A methionine on a strand of the target sits at the heart of this binding site, with an arginine on one side and a loop phenylalanine on the other. The target is a TfoX N-terminal domain-containing protein from Actinomycetes, and the binder is a helical minibinder of 69 residues. All structures and binding effects described here were computed, and none was measured.

Target sequence: MPYDEQLAERVRAALAGRTVREVRMFGGLSFMVDERLTVAADSHGRLMLKIDPSRFDELVARPGAAQGEMRGRSMGPGWLVVDGTGTDSEDDLGRWVGEALAHRDSEG

Starting binder sequence: SDEEEKKYQEAKKKLQKYLKKMREALKKGDKKAFRKYLRKYYDVADESAEFDFADLLYDLVQLIDEESQ

Co-folded model of the target and the binder:
């Protein structure tokens, strides 16, 4: 499978009640909330998320978080990746998914 | 295989077309057209997930960031 199925299922649960389309993209499974890429579960157990760029400095300092990159190139301050240590608990995962959802909701 | 190579090239050509259409829509401020071609990109990407289109994904990321303002 091209993505971590357990992480994807946890993300799916965290997005319950939203209009979501799942697309195999970004080396994993991407979750489009209202047609916009919001989060993705990759094949290495990492969560990629679209965030408010003004929140980057605060969010990237949290455990397990890093700048989103593709082929060694930064994706800019609107993209974050969080490894398994940063999504260990359901509360931590929910907070990360919540950041991405808040950003999507603010774009209205 | 020849069938896989043909599928790869067809998918790549479509993704490149949709990225170009999205860029054109962004320059015009045509949000409806941007969303239309974004959805088409997703369709092809999902159908062709066995292939690596990393360079095109980078272009998509840049377009999404520009559209988000």
């Amino acid at each position: 499978m091209p993505y971590d199925e357990q992480l994807a299922e946890r993300v799916r649960a965290a997005l319950a009640g939203r209009t979501v389309r799942e697309v195999r993209m970004f080396g994993g499974l991407s979750f489009m909330v209202d047609e916009r890429l919001t989060v993705a579960a990759d094949s290495h157990g990492r969560l990629m998320l679209k965030i408010d760029p003004s929140r980057f400095d605060e969010l990237v300092a949290r455990p397990g978080a890093a700048q989103g990159e593709m082929r060694g190139r930064s994706m800019g301050p609107g993209w974050l990746v969080v490894d398994g240590t940063g999504t260990d608990s359901e509360d931590d995962l929910g907070r990360w998914v919540g950041e991405a959802l808040a950003h999507r909701d603010s774009e209205g | 295989s020849d069938e896989e190579e043909k599928k790869y090239q067809e998918a790549k050509k479509k993704l490149q077309k949709y990225l170009k259409k999205m860029r054109e829509a962004l320059k015009k401020g045509d949000k409806k057209a941007f969303r239309k071609y974004l959805r088409k990109y997703y369709d092809v990407a999902d159908e062709s997930a066995e292939f690596d289109f990393a360079d095109l994904l980078y272009d998509l990321v840049q377009l999404i960031d520009e559209e988000s303002q």

In the starting model, the binder's second and third helices surrounded target Met25 with Tyr41, Tyr42, Ala45, Leu57 and Leu60. Around this nonpolar patch, acidic binder residues paired with target Arg21, Arg24, Arg36, Lys50 and Arg71. Each mutant was made from the working design, meaning the best sequence up to that point.

## Mutant 1: E67A

E67A left predicted binding essentially unchanged. Binder Glu67, near the end of helix 3, had formed a salt bridge with target Arg36, whereas alanine made no lasting contact. Elsewhere, binder Asp55 paired with target Arg73 and binder Tyr58 met target Met75. The original bridge was apparently dispensable, or these contacts made up for it. The substitution was not kept.

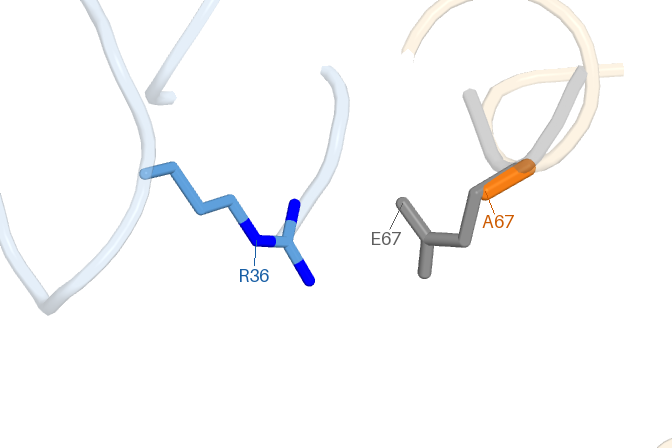
E67A beside target Arg36, with the old side chain in gray, the new one in orange and the target in blue. Only one of the repeated predictions is pictured each time, with dashes for its possible hydrogen bonds; the text goes by what most predictions agree on, which may be fewer bonds.

## Mutant 2: D52F

D52F brought a predicted loss and was dropped. In the loop before helix 3, binder Asp52 had been paired with target Arg71. Phenylalanine instead lay against target Phe26 and Gly27, and binder Asp55 picked up target Arg73. The new contacts apparently did not repay the removal of a charged residue well suited to a loop.

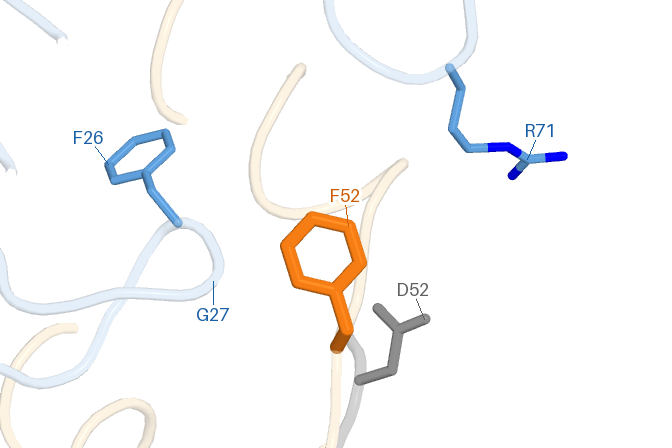
D52F with target Phe26, Gly27 and Arg71.

## Mutant 3: A49S

With A49S, the prediction held level. This binder loop position rested against target Arg24 as either alanine or serine, and the added hydroxyl found no hydrogen-bond partner on the target. The starting sequence remained the working design.

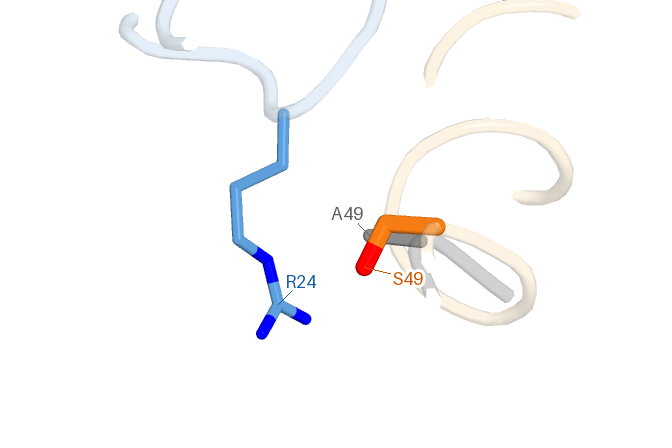
A49S next to target Arg24.

## Mutant 4: D43L, D46N, A54V, V61A

Combining D43L, D46N, A54V and V61A caused a large predicted loss, and the mutant could not be placed reliably on the target. In helix 2, binder Asp43 had paired with target Arg21. Binder Asp46 had touched target Val23 and held Arg24 through both a salt bridge and backbone hydrogen bonding. In helix 3, binder Ala54 had adjoined target Arg71, while Val61 had nestled among target Phe26, Met75 and Trp79. Charge pairing and nonpolar bulk were removed together, so no single substitution could be blamed.

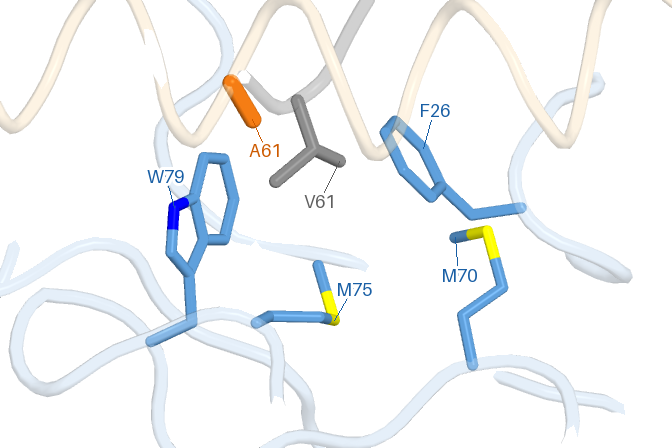
V61A laid onto the earlier design's pose, among target Phe26, Met70, Met75 and Trp79.

## Mutant 5: A54E, S68K

A54E with S68K made no appreciable difference to predicted binding. Binder Glu54 went beyond alanine's simple contact with target Arg71, adding a salt bridge, a hydrogen bond to its backbone and contact with target Met70. At binder position 68, lysine lay against target Glu107 but lacked serine's hydrogen bond to it. The effects may have cancelled or may both have been small, and neither substitution was retained.

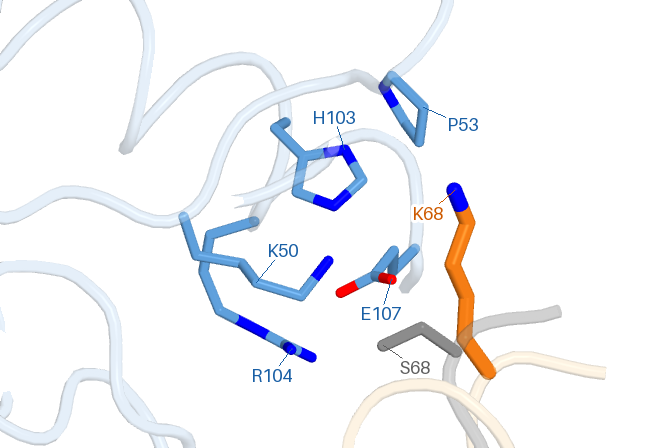
S68K near target Lys50, His103, Arg104 and Glu107.

## Mutant 6: Y42I, D46F

Y42I and D46F together produced a large predicted loss, leaving no dependable model of the complex. Binder Tyr42 had covered target Val23, Met25 and Met32 and hydrogen-bonded to the backbone of Glu35. Isoleucine has neither that reach nor a hydroxyl, and phenylalanine cannot reproduce the salt bridge from binder Asp46 to target Arg24. Either change could have unseated helix 2.

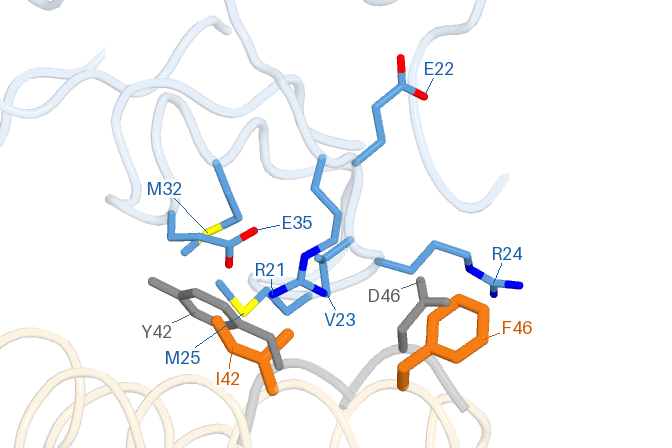
Y42I and D46F with target Val23, Arg24, Met25, Met32 and Glu35.

## Mutant 7: R39K, D46A

The pair R39K and D46A gave a large predicted loss, and the binding arrangement became uncertain. Binder Arg39 had leaned on target Glu35, and lysine preserved its positive charge. Alanine at binder position 46, however, removed the carboxylate that had engaged target Arg24. That made D46A the likelier cause, although it was not tested alone.

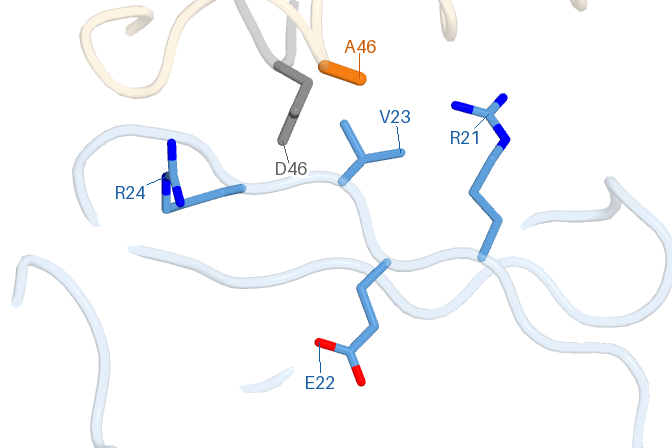
D46A beside target Arg21, Glu22, Val23 and Arg24.

## Mutant 8: Y41F, A49S

Y41F combined with A49S yielded a predicted gain, and both entered the working design. Binder Tyr41 had touched target Met25, but phenylalanine made no consistent target contact in this model. Binder Ser49 stayed against target Arg24, while binder Asp55 gained a salt bridge to target Arg73 and Tyr58 reached target Met75.

Because A49S alone had been neutral, the gain probably came from Y41F, by itself or in concert with the serine. The contacts did not explain it well, since the same additions at Asp55 and Tyr58 had accompanied E67A without benefit.

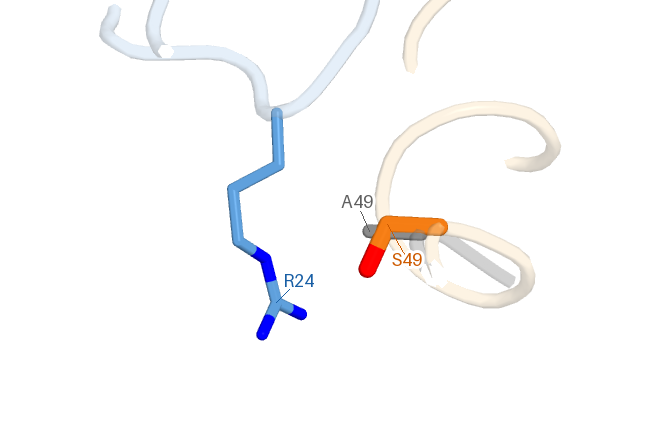
A49S against target Arg24.

## Mutant 9: R39Y

R39Y registered a predicted loss against the new working design. Tyrosine touched target Glu35 as the binder's arginine had, but offered that acid no complementary charge, which may account for the result. Other contacts shifted too: binder Tyr42 met target Arg21, binder Arg35 moved away from target Arg36, and binder Ser68 lost its hydrogen bond to target Glu107. Arginine was retained.

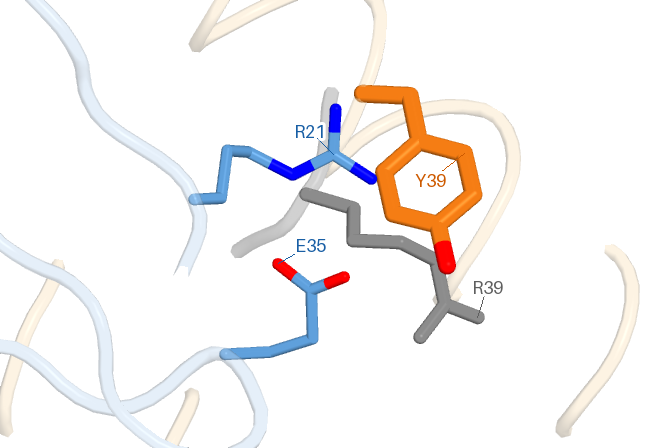
R39Y with target Arg21 and Glu35.

## Mutant 10: D43Y, D46Q

For D43Y plus D46Q, the predicted loss was large, and no trustworthy placement of the binder emerged. The binder's aspartates had faced Arg21 and Arg24 along the target strand, and both replacements were uncharged. Glutamine can still form hydrogen bonds, but its extra length may have fitted poorly against the target backbone.

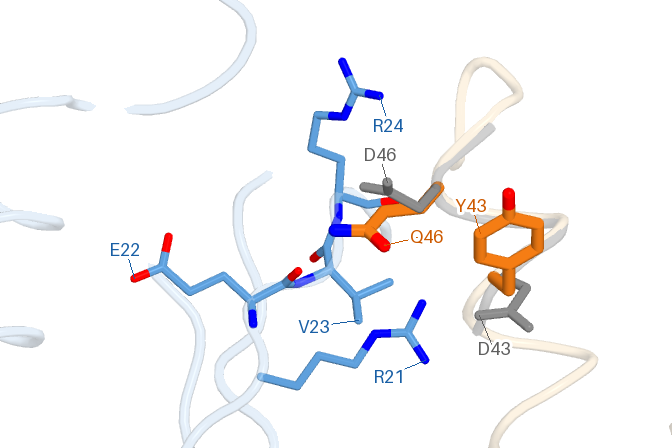
D46Q and D43Y laid onto the earlier design's pose, along target Arg21 to Arg24.

## Mutant 11: D46L, A54F

D46L and A54F led to a large predicted loss, with the binder's position unresolved. Leucine roughly resembles aspartate in shape but cannot supply its side-chain interactions with target Arg24. Phenylalanine also put a bulky ring where binder Ala54 had sat close to target Arg71. Crowding there was possible, although replacement of binder Asp46 was the feature shared with the earlier large losses.

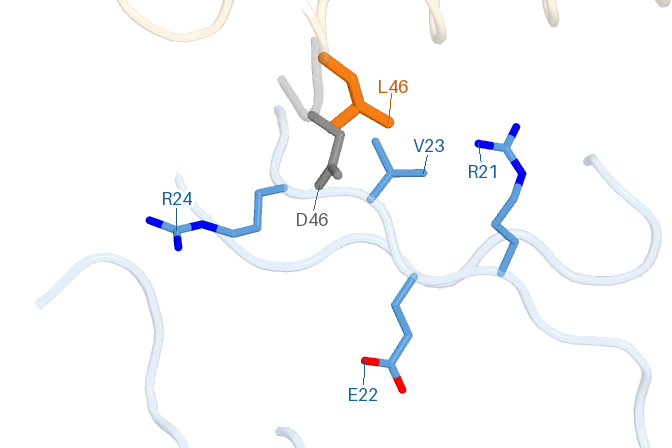
D46L near target Arg21, Val23 and Arg24.

## Mutant 12: Y58A

On its own, Y58A resulted in a predicted loss. Binder Tyr58, in helix 3, had spread across Met70, Arg73 and Met75 of a target loop and hydrogen-bonded to the backbone of Ser74. Alanine kept only the contacts with Met70 and Arg73.

Binder Phe41 now touched target Met25, but the binder's Tyr42, Asp55 and Leu60 lost their respective links to target Glu35, Arg73 and Phe26. The tyrosine thus seemed to help seat the wider interface, and it stayed in the working design.

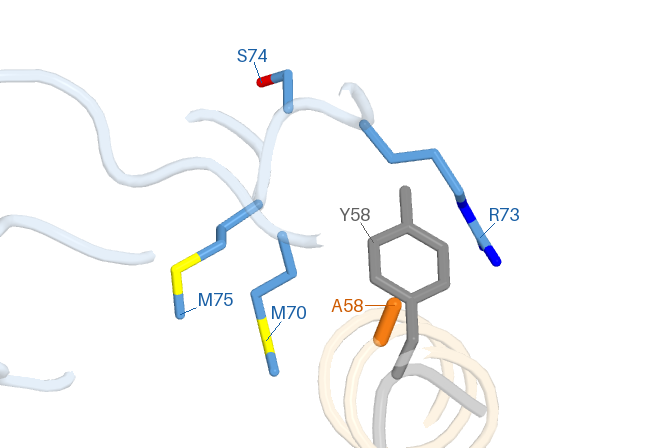
Y58A against target Met70, Arg73, Ser74 and Met75.

## Mutant 13: R39N, D46V, D55L, Y58T

R39N, D46V, D55L and Y58T amounted to a large predicted loss, without a credible bound structure. In binder helix 2, they removed the positive charge beside target Glu35 and the carboxylate at target Arg24. In helix 3, they removed the acid paired with target Arg73 and the ring covering the surrounding loop. With both helices altered, the individual costs could not be separated.

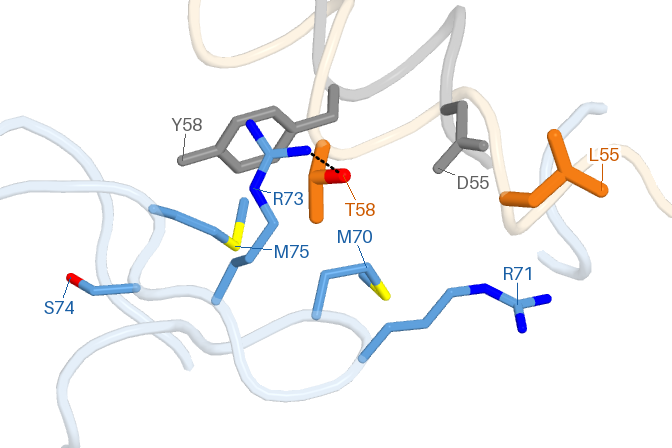
Y58T and D55L with target Met70, Arg71, Arg73, Ser74 and Met75.

## Mutant 14: D43G, Y58I

The outcome of D43G with Y58I was a predicted loss. Binder Gly43 only grazed target Arg21, where aspartate had made a salt bridge, and glycine also tends to destabilize helices. Binder Ile58 preserved contact with target Met70, Arg73 and Met75 but could not hydrogen-bond to Ser74. Binder Leu60 slipped off target Phe26, while Phe41 and Asp46 drew closer to target Met25 and Arg24. Either missing polar interaction could have contributed, and neither substitution was kept.

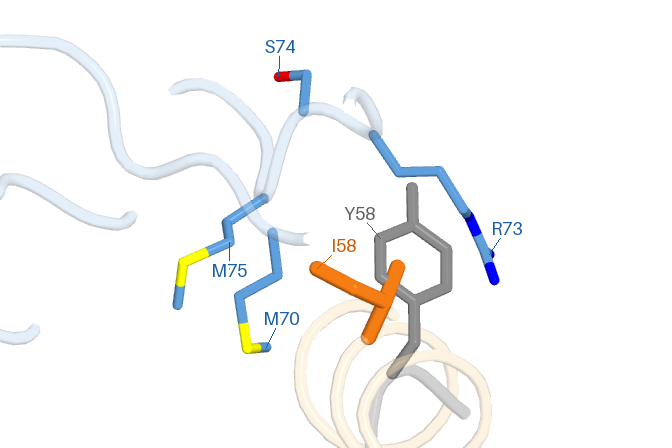
Y58I beside target Met70, Arg73, Ser74 and Met75.

## Mutant 15: R39K, Y42E, L57F, E67D

Taken together, R39K, Y42E, L57F and E67D were neutral in the prediction and were not adopted. Binder Glu42 kept tyrosine's contact with target Met25 and Met32 and took over the salt bridge to target Arg21 from binder Asp43, but it sat near the like charge of target Glu35. Binder Phe57 matched leucine's contacts with target Met25, Phe26 and Met70. Binder Lys39 only skimmed the target, and Asp67 did not maintain the bridge to target Arg36.

Among other shifts, binder Ser49 gained a backbone hydrogen bond with target Met1, while binder Tyr58 and Ile64 parted from target Met75 and Leu37. These changes may have balanced out. The tolerance of R39K here also supported D46A as the main problem in mutant 7.

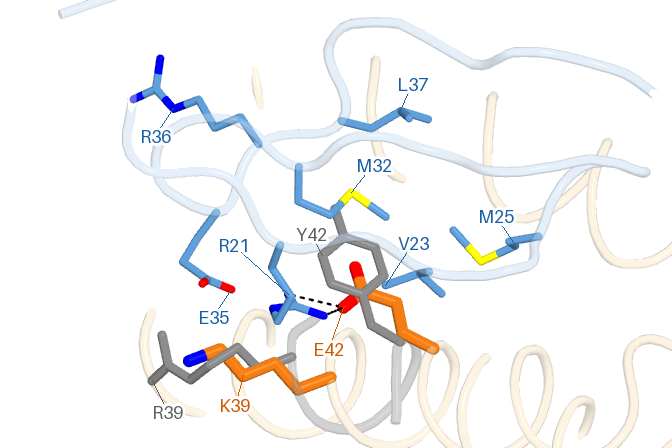
Y42E and R39K among target Arg21, Met25, Met32 and Glu35.

## Mutant 16: L60Y

L60Y delivered a predicted gain and was carried into the working design. Binder Leu60, in helix 3, had contacted target Met25 and Phe26. Tyrosine kept both and extended to target Leu37, which binder Ile64 no longer touched. Binder Arg35 also hydrogen-bonded to the backbone of target Asp34 and binder Asp46 settled against target Arg24, although binder Asp55 lost its bridge to target Arg73. Broader coverage of the nonpolar patch by the ring was a plausible explanation.

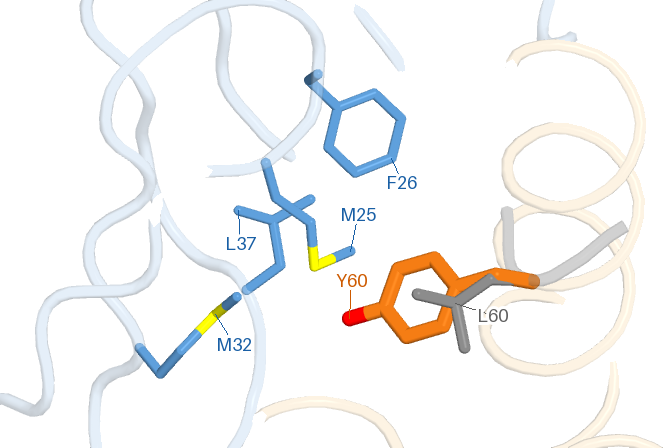
L60Y with target Met25, Phe26, Met32 and Leu37.

## Mutant 17: L38A, L57Y, Y60L, V61I

L38A, L57Y, Y60L and V61I added up to a predicted gain, and all were kept, including the return to leucine at position 60. Binder Ala38 gave up leucine's contacts with target Glu35 and Arg36. Binder Tyr57 and Leu60 both lay against target Met25 and Phe26, giving up Met70 and Leu37 respectively. Binder Ile61 occupied valine's place among target Phe26, Met75 and Trp79.

At the rim, binder Arg35 and Arg39 came against the like-charged target Arg36 and Arg21. The hydrogen bond to target Asp34 and the salt bridge from binder Glu67 disappeared. Larger side chains at positions 57 and 61 may have filled the central patch more snugly, but no substitution could be credited individually.

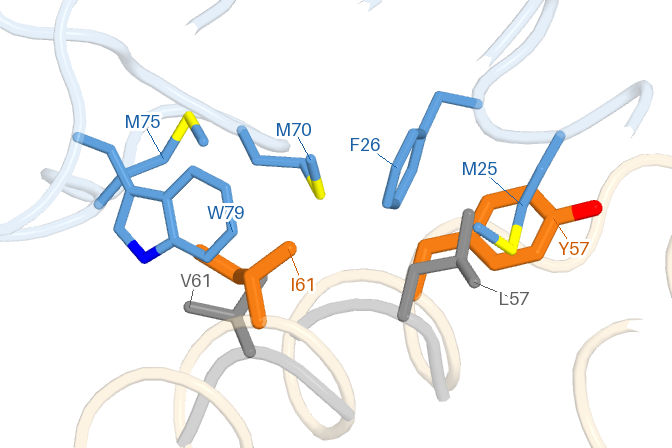
V61I and L57Y among target Met25, Phe26, Met70, Met75 and Trp79.

## Mutant 18: Q62K, D65P

Q62K and D65P incurred a large predicted loss and were discarded. Binder Gln62 had hydrogen-bonded to the backbone of target Met75, and binder Asp65 had paired with target Lys50. Their replacements made only glancing contact. Proline lacks the backbone NH needed within a helix and may have distorted helix 3. That would fit binder Leu60 leaving target Phe26 and binder Ser68 losing its hydrogen bond to target His103. An added lysine near this basic surface may also have contributed.

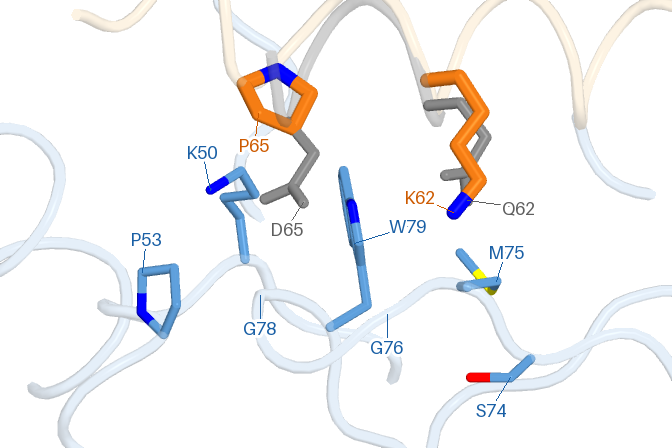
D65P and Q62K near target Lys50, Ser74, Met75, Gly76 and Trp79.

## The resulting design

Mutant 17 was the best design overall, with a large predicted gain over the start and a confidently modelled interface. Its net substitutions were L38A, Y41F, A49S, L57Y and V61I.

Final binder sequence: SDEEEKKYQEAKKKLQKYLKKMREALKKGDKKAFRKYARKFYDVADESSEFDFADLYYDLIQLIDEESQ

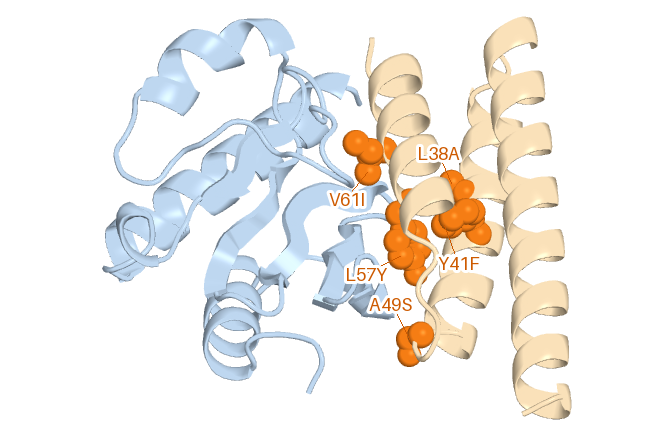
The final complex, with the target in pale blue, the binder in pale orange and the side chains that differ from the start as orange spheres.

## What the target wants

The predictions favored a nonpolar center over target Met25 and Phe26. In the final binder, Phe41, Tyr42, Ala45, Tyr57 and Leu60 enclosed the methionine, while Ile61 and Ile64 extended the surface to target Trp79. Leucine and tyrosine each served at binder position 60, depending on their neighbors. At position 58, the models preferred tyrosine, which both covered the target loop and hydrogen-bonded to its backbone.

Around this center, the predictions favored binder acids facing the target's basic residues: Asp43 at Arg21, Asp46 at Arg24, Asp55 at Arg71 and Arg73, and Asp65 at Lys50. Asp46 had the strongest case, since every mutant that replaced it suffered a large predicted loss, although each also carried other changes. Binder positions 49, 54, 67 and 68 tolerated at least some variation.

The models argued against aromatic replacements for binder Arg39 or Asp52, against trimming Tyr58 to alanine, and against combining lysine at 62 with proline at 65. Above all, they favored keeping aspartate at position 46 while refining the fit of the nonpolar center.